The target was a TOBE domain protein from Kingella.

Its sequence: MKSSARNQFAGTIRHIEEWPHLWRIEVECGMRTVYAHISSASAAALRPFVGQTAVVMVKAPSVIVVTDPLPFRLSAENQMTCTVRKVEKGAVNNVVALEDEYGHSLAAAITLHSSEYLDLHEGQEVLAMFNADQTTLAVL

The starting minibinder: SRVSEAGLAEVRDIRDNLLAALDKHGNDPDMSAEEFDSFADLFITSFFKEMADKGFITAQEADELAAKGIAARRKGMEELTAVLWEFIDFLQ

A model of the two together, with the target as the first chain:
């Protein structure tokens, strides 16, 4: 699994919130909602609408892993309780294979130092999170 | 069964979006061949699932057509295009 791997969440657009320079898109992906931000220019080109099939994509390096999460309020809109399935060691980065509570697979790419610091092990419960502004949206 | 003219127009729009997405991401230098294959398989499957959700085909037909579309795209975009036009002809 490459450290540049792209996570893909397929679902249905359920809400669109228009802001002056940015649209906030909520995509229902099975039991989970995933959030994407797109520019107004992208919105004009894509013409998204509620009920439309869409895929939200996020690169593995943009996924943050939190061990032993406390009840902090976090500004990242995409937060997923996950189990570590595998830690694949690389030359520079480790790729952490994760599975959320609904069975969706995702990958995070973190440095070897961070992986050791976090003491990541298979079977460990972690929080995976990413900002909606780090996503790419494709629509059908 | 037959689909209304409005339904056919909707299917053509969704087909065009599918082909545009595959073209855009198939030309992305940051996307590996494996990532693109996964993305394309997902989008082709999603297209036919949506046709089933709209009631134009059965879930079983959607599974069969998705498999056909996935195999066709692996041969080339021209082959996938043929599957999509044949599908629209079937709906008429």
């Amino acid at each position: 699994m490459k450290s540049s791997a792209r996570n893909q969440f397929a679902g249905t657009i359920r809400h669109i919130e228009e802001w002056p320079h940015l649209w906030r898109i909520e995509v229902e992906c099975g039991m989970r909602t995933v959030y994407a931000h797109i520019s107004s220019a992208s919105a004009a080109a894509l013409r998204p609408f509620v009920g439309q099939t869409a895929v939200v994509m996020v690169k593995a390096p943009s996924v943050i892993v939190v061990t032993d999460p406390l009840p902090f309020r976090l500004s990242a809109e995409n937060q997923m309780t996950c189990t570590v399935r595998k830690v694949e060691k690389g030359a520079v980065n480790n790729v952490v294979a994760l599975e959320d509570e609904y069975g969706h697979s995702l990958a995070a790419a973190i440095t070897l130092h961070s992986s050791e610091y976090l003491d990541l092990h298979e079977g460990q419960e972690v929080l995976a999170m990413f900002n909606a502004d780090q996503t790419t949206l494709a629509v059908l | 069964s037959r689909v209304s003219e409005a339904g056919l127009a909707e299917v053509r729009d969704i087909r065009d979006n599918l082909l545009a997405a595959l073209d855009k991401h198939g030309n992305d230098p940051d996307m590996s061949a494996e990532e693109f294959d996964s993305f394309a398989d997902l989008f082709i499957t999603s297209f036919f699932k949506e046709m089933a959700d709209k009631g134009f085909i059965t879930a079983q037909e959607a599974d069969e057509l998705a498999a056909k579309g996935i195999a066709a795209r692996r041969k080339g975009m021209e082959e996938l295009t043929a599957v999509l036009w044949e599908f629209i002809d079937f709906l008429q």

Every structure and every effect on binding described here was computed, not measured.

We begin with E35L, in the binder's second helix. E35 formed a salt bridge with the target's R6, rested against it and hydrogen-bonded to its backbone. The predicted binding outlook was strongly negative. The variant could not be placed on the target with confidence, probably because leucine offers neither a charge nor a hydrogen-bonding group. The starting sequence remained the working design.

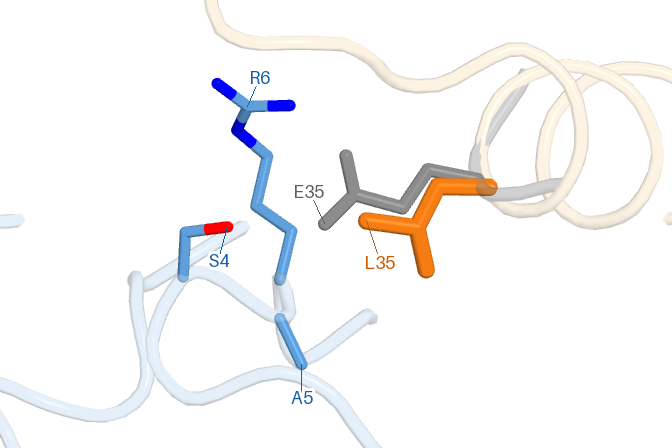
E35L laid onto the earlier pose, with the old side chain gray, the new one orange and target residues S4, A5 and R6 blue. Dashes in these pictures mark polar contacts in a single prediction; the description keeps to bonds found in a majority of the models.

The next step was D30Q, in a binder loop where the aspartate paired with the target's K59. The expected effect on affinity was severely detrimental. No reliable binding arrangement emerged, and the edit was dropped. Glutamine is polar but longer and uncharged, which suggests that polarity alone could not replace the salt bridge.

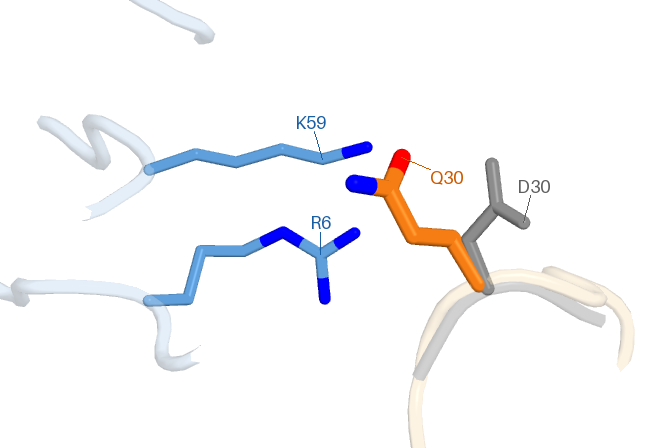
D30Q laid onto the earlier pose, beside target residues R6 and K59.

E35Q returned to the glutamate that engaged the target's R6. Compared with the working design, its predicted binding was judged far worse, and its placement was uncertain. Glutamine keeps nearly the shape of glutamate and can still form hydrogen bonds, so the missing negative charge was the likeliest cause.

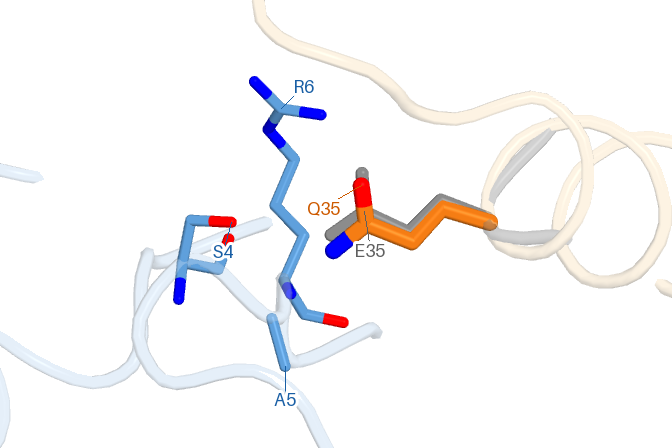
E35Q overlaid on the earlier pose, near the target's S4, A5 and R6.

Then came F39H, in the second helix, where the phenylalanine lay against the target's Q8, M57 and A138. This was predicted to be a much poorer binder than the working design, and it found no convincing position. Histidine retains a ring, but a smaller and more polar one, presumably ill suited to a surface of methionine and alanine.

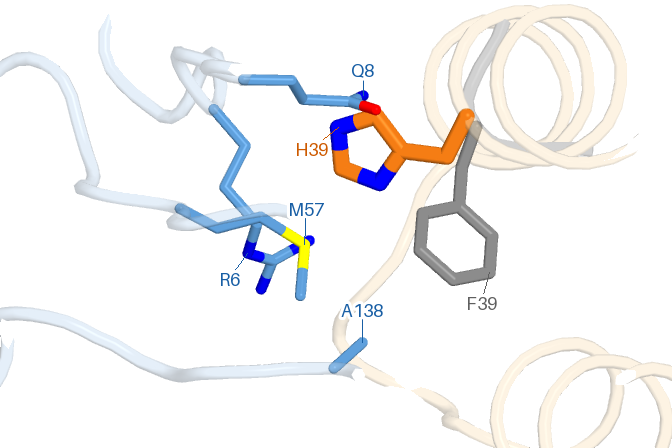
F39H on the earlier pose, among target residues R6, Q8, M57 and A138.

S32D and E50L came together. The binder's S32 sat in a loop without a lasting target contact, while E50, in the second helix, hydrogen-bonded to the target's T53. Modelled binding trailed far behind that of the working design, with no dependable pose. Leucine could not have kept that hydrogen bond, and aspartate added charge to the loop, but their effects could not be separated.

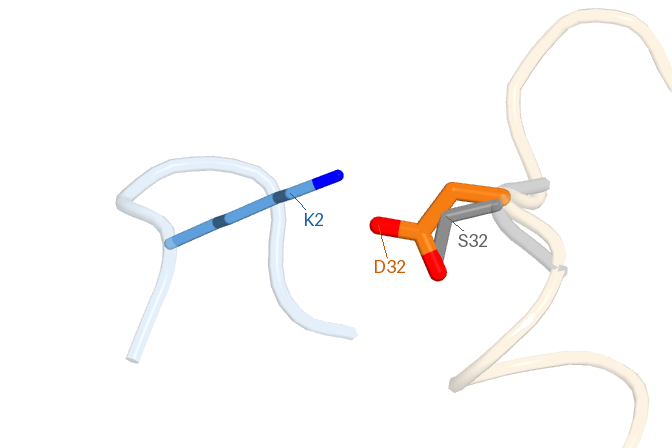
S32D on the earlier pose, with the target's K2.

The following step paired S38H with F39S. The binder's S38 only grazed the target's Q8, while its neighbour F39 covered Q8, M57 and A138. With these edits, affinity was expected to fall sharply. The complex could not be modelled with confidence. Serine would leave most of the ring's footprint bare, a plausible cause, although the histidine may have contributed.

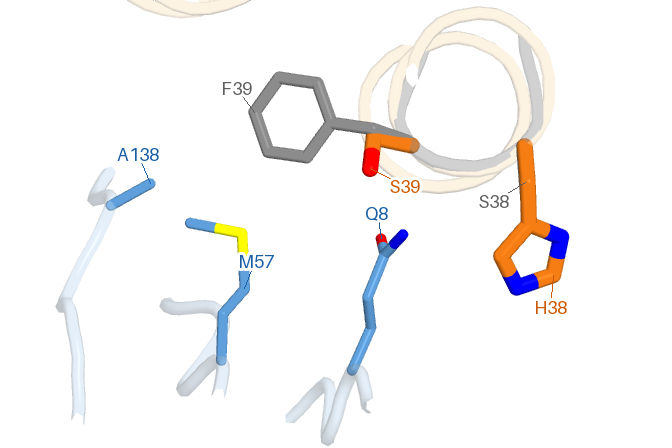
F39S and S38H overlaid on the earlier pose, with target residues Q8, M57 and A138.

Next were N17D and F43Y. In the binder's first helix, N17 leaned on the target's L140 and hydrogen-bonded to its backbone; in the second, F43 contacted the target's V55, A138, V139 and L140. The computed outlook for binding was very unfavorable, and no trustworthy pose resulted. Aspartate lacks asparagine's hydrogen-bond donor, and tyrosine would bring a hydroxyl into a nonpolar patch. Either could have been responsible.

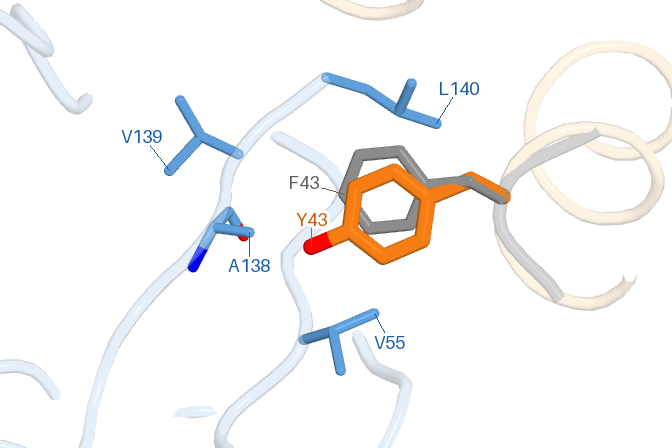
F43Y on the earlier pose, beside the target's V55, A138, V139 and L140.

N17I with F39L altered the same contact with the target's L140, along with the ring over its Q8, M57 and A138. The predicted effect on affinity was detrimental. The binder took up a different pose, with I17 against the target's P71 and L39 against its M129. Losing a hydrogen bond and some packing bulk may have made the original site less attractive.

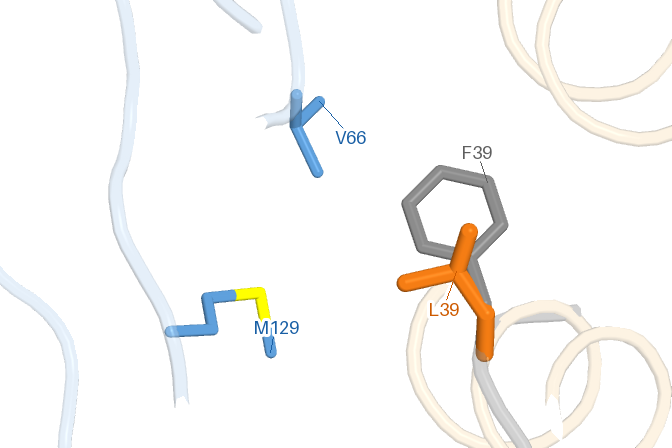
F39L with the old binder laid onto the new pose, near target residues V66 and M129.

E50Y changed only the glutamate that hydrogen-bonded to the target's T53. Set against the working design, still the starting sequence, its computed binding was judged worse. Its position on the target was unresolved. A bulky tyrosine may have been unable to reproduce the polar contact made by a flexible glutamate.

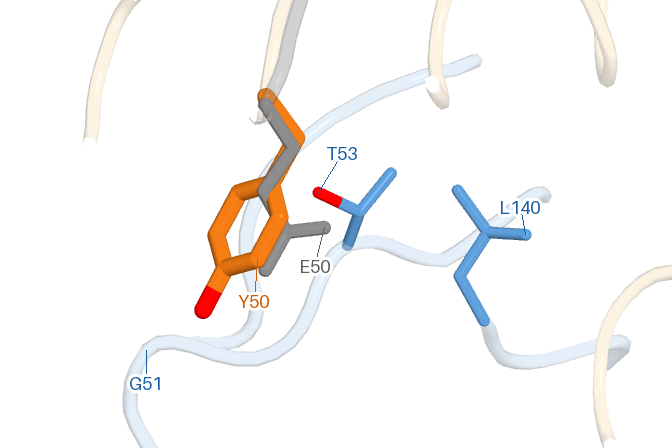
E50Y laid onto the earlier pose, with the target's G51, T53 and L140.

D13R reversed a charge in the binder's first helix, at a residue with no consistent target contact. The variant was predicted to be a far better binder, and it became the working design. R13 had no regular partner in this model either, but the binder's D30 gained a backbone hydrogen bond to the target's R6, and its S38 gained a hydrogen bond to the target's Q8. Local contacts did not explain the gain; a changed charge balance may have helped the binder settle.

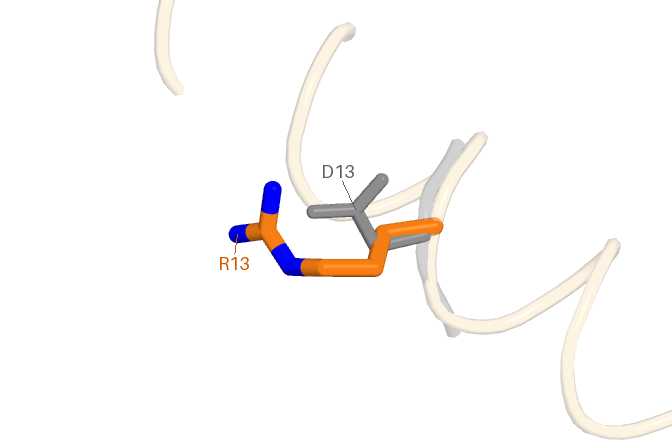
D13R, with no target residue close enough to be drawn.

With R13 carried forward, the next step combined L42H and E50N in the second helix. L42 nestled against the target's Q8, A10 and V55, and E50 bonded to its T53. After these edits, affinity was expected to drop steeply, and no clear pose emerged. Histidine would put polar atoms against a largely nonpolar surface, while asparagine might fall short of T53. Neither was tested alone.

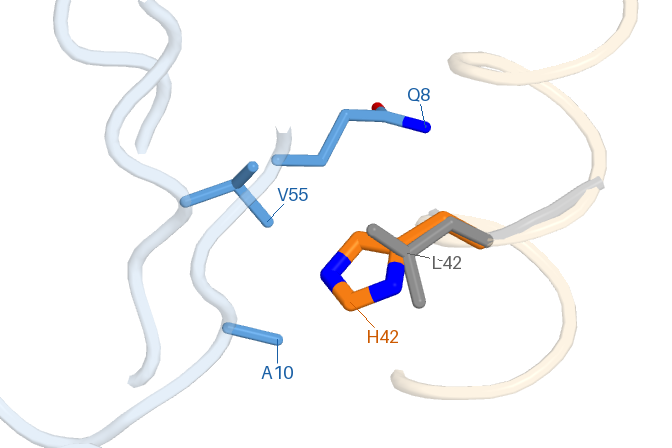
L42H on the earlier pose, among target residues Q8, A10 and V55.

A59K lay in the binder's third helix, where the alanine made no sustained contact with the target. Predicted binding resembled that of the working design. The lysine found no partner either, consistent with a position outside the interface, and it was not kept.

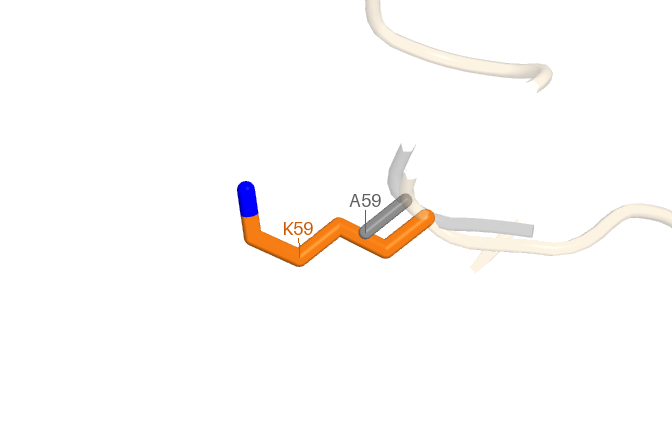
A59K, with no target residue near enough to show.

I14M was then paired with F39L. I14, in the first helix, touched the target's L140, and F39 sat on its M57 and A138. The modelled binding outlook was strongly negative, with no secure placement. Both variants containing F39L had now fared poorly, hinting that leucine could not stand in for the ring, though each carried a second edit.

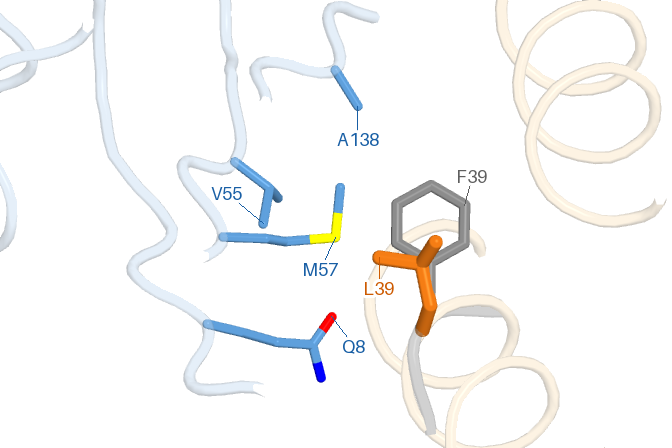
F39L overlaid on the earlier pose, with the target's Q8, V55, M57 and A138.

F39K changed only that phenylalanine over the target's M57 and A138. The computed effect on affinity was highly detrimental, and the binder could not be reliably positioned. Lysine replaces a flat hydrophobic face with a flexible, charged chain. Together with F39H, this suggested a need for a large nonpolar side chain here.

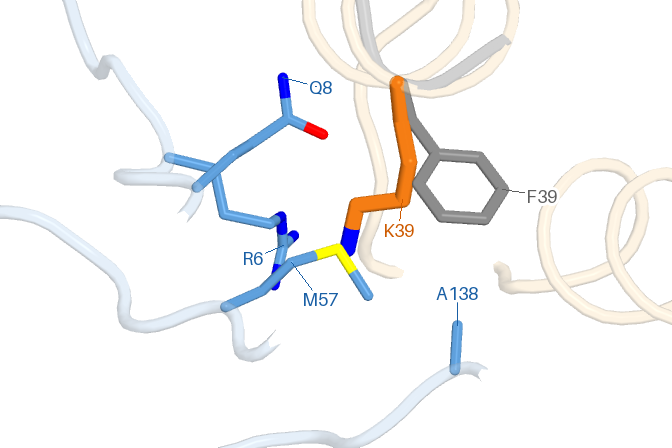
F39K on the earlier pose, beside target residues R6, Q8, M57 and A138.

E35D and E50R edited two binder glutamates, the first salt-bridged to the target's R6 and the second hydrogen-bonded to its T53. Against the working design, predicted binding was judged far worse. D35 touched the target's A5 and R6 and made backbone-mediated hydrogen bonds with R6 and Q8, but the salt bridge was gone, and the binder's D28 paired with R6 instead. R50 scarcely reached T53. The binder's N17 lost its hydrogen bond to the target's L140, while S38 lost its bond to the target's Q8 and L42 its packing there. The shorter acid, the reversed charge or both apparently disturbed much of the interface.

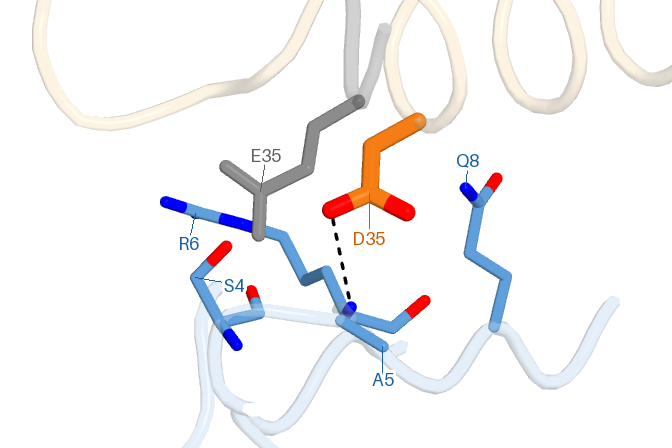
E35D with the target's S4, A5, R6 and Q8.

S38D and F43M followed, both in the second helix. S38 hydrogen-bonded to the target's Q8, and F43 lay across its V55, A138, V139 and L140. The pair gave what was predicted to be a better binder, and both edits joined the working design. D38 only brushed Q8, M43 kept V55, A138 and L140 but not V139, and the binder's F39 regained its contact with Q8. Flexible methionine may have let the helix seat more comfortably, but neither edit could be credited alone.

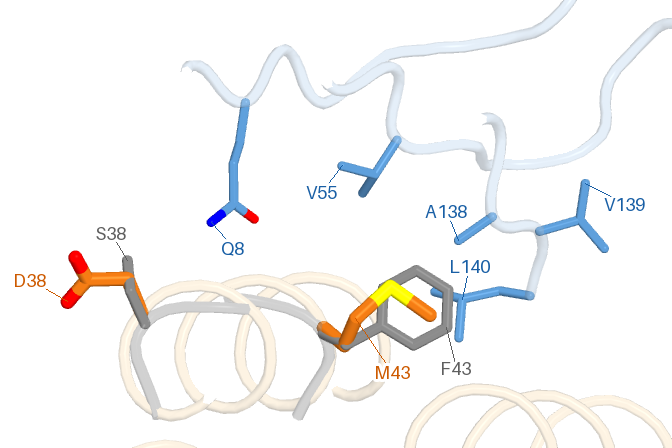
F43M and S38D with target residues Q8, V55, A138, V139 and L140.

Further along that helix came S46V, at a serine in glancing contact with the target's A10, T53 and L140. Computed binding was much like that of the working design. Valine sat more snugly against T53 and L140, and the binder's D38 gained a backbone hydrogen bond to the target's Q8. There seemed to be room for a small hydrophobic group but little reward, so serine stayed.

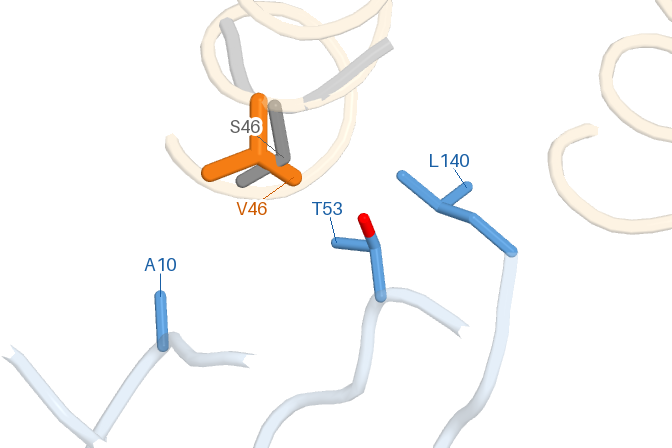
S46V beside the target's A10, T53 and L140.

D38H replaced the aspartate that lightly touched the target's Q8. With this edit, affinity was expected to stay put. Histidine rested on Q8 and hydrogen-bonded to it, the binder's E35 and F39 gained backbone hydrogen bonds to Q8, and E35 also bonded to the backbone of the target's R6. The added contacts brought no evident advantage, and D38 was retained, although its charge appeared dispensable.

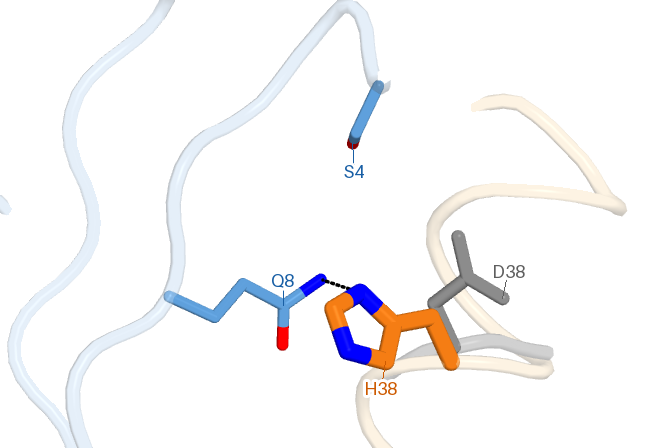
D38H with target residues S4 and Q8.

R73H and D89R changed the binder's third and fourth helices, where neither residue had a stable contact with the target. The predicted binding outlook was neutral. The new side chains did not engage the target either, which probably explains the indifference, and they were not carried forward.

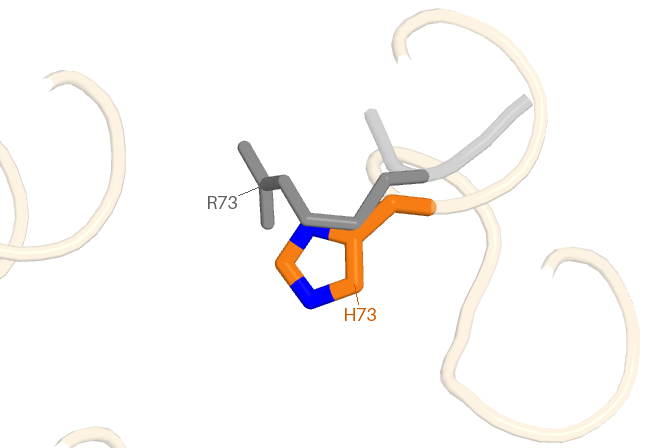
R73H, with no target residue within drawing distance.

The best design overall carried D13R, S38D and F43M. It was predicted to bind far better than the start, with a confidently modelled interface.

Its sequence: SRVSEAGLAEVRRIRDNLLAALDKHGNDPDMSAEEFDDFADLMITSFFKEMADKGFITAQEADELAAKGIAARRKGMEELTAVLWEFIDFLQ

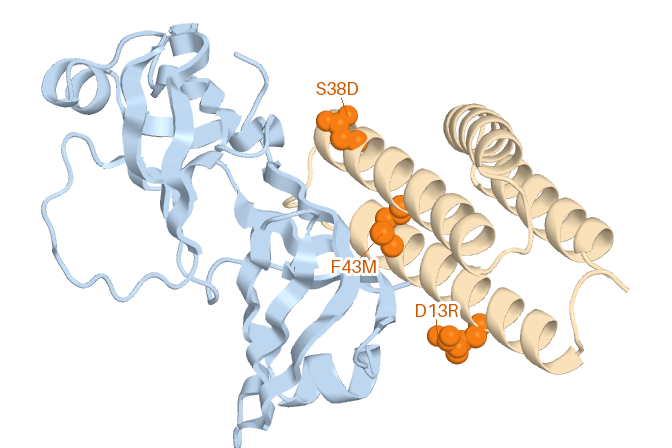
The whole final complex, with the target pale blue, the binder pale orange and the side chains that differ from the start as orange spheres.

So what did this target want from a binder? The predictions favored a hydrophobic helix face laid across its strands. That meant phenylalanine at binder position 39 against the target's Q8, M57 and A138, leucine at 42 against its Q8, A10 and V55, and a nonpolar residue at 43 against its V55, A138 and L140. Methionine did best at 43, though it arrived together with S38D. From the binder's first helix, I14 and L18 gathered around the target's L140, while N17 hydrogen-bonded to that residue's backbone.

Around this core, the predictions favored acidic side chains: aspartate at binder position 30, paired in the final model with the target's R6 and K59, glutamate at 35 for R6, and glutamate at 50 for the target's T53. They also strongly favored arginine over aspartate at binder position 13. That arginine rested on the target's F49 in the final model, but the contact was not steady when the edit first appeared, so its role remained uncertain.

The changes to avoid, by these predictions, were neutralizing the binder's D30 or E35, replacing E50, and making F39 smaller, polar or charged. Polar groups at 42 and 43 and replacements at 14 and 17 also looked unfavorable, though only paired edits tested them. Binder positions 38 and 46 tolerated some variety, as did 59, 73 and 89 away from the interface, and adding contacts did not in itself improve predicted binding.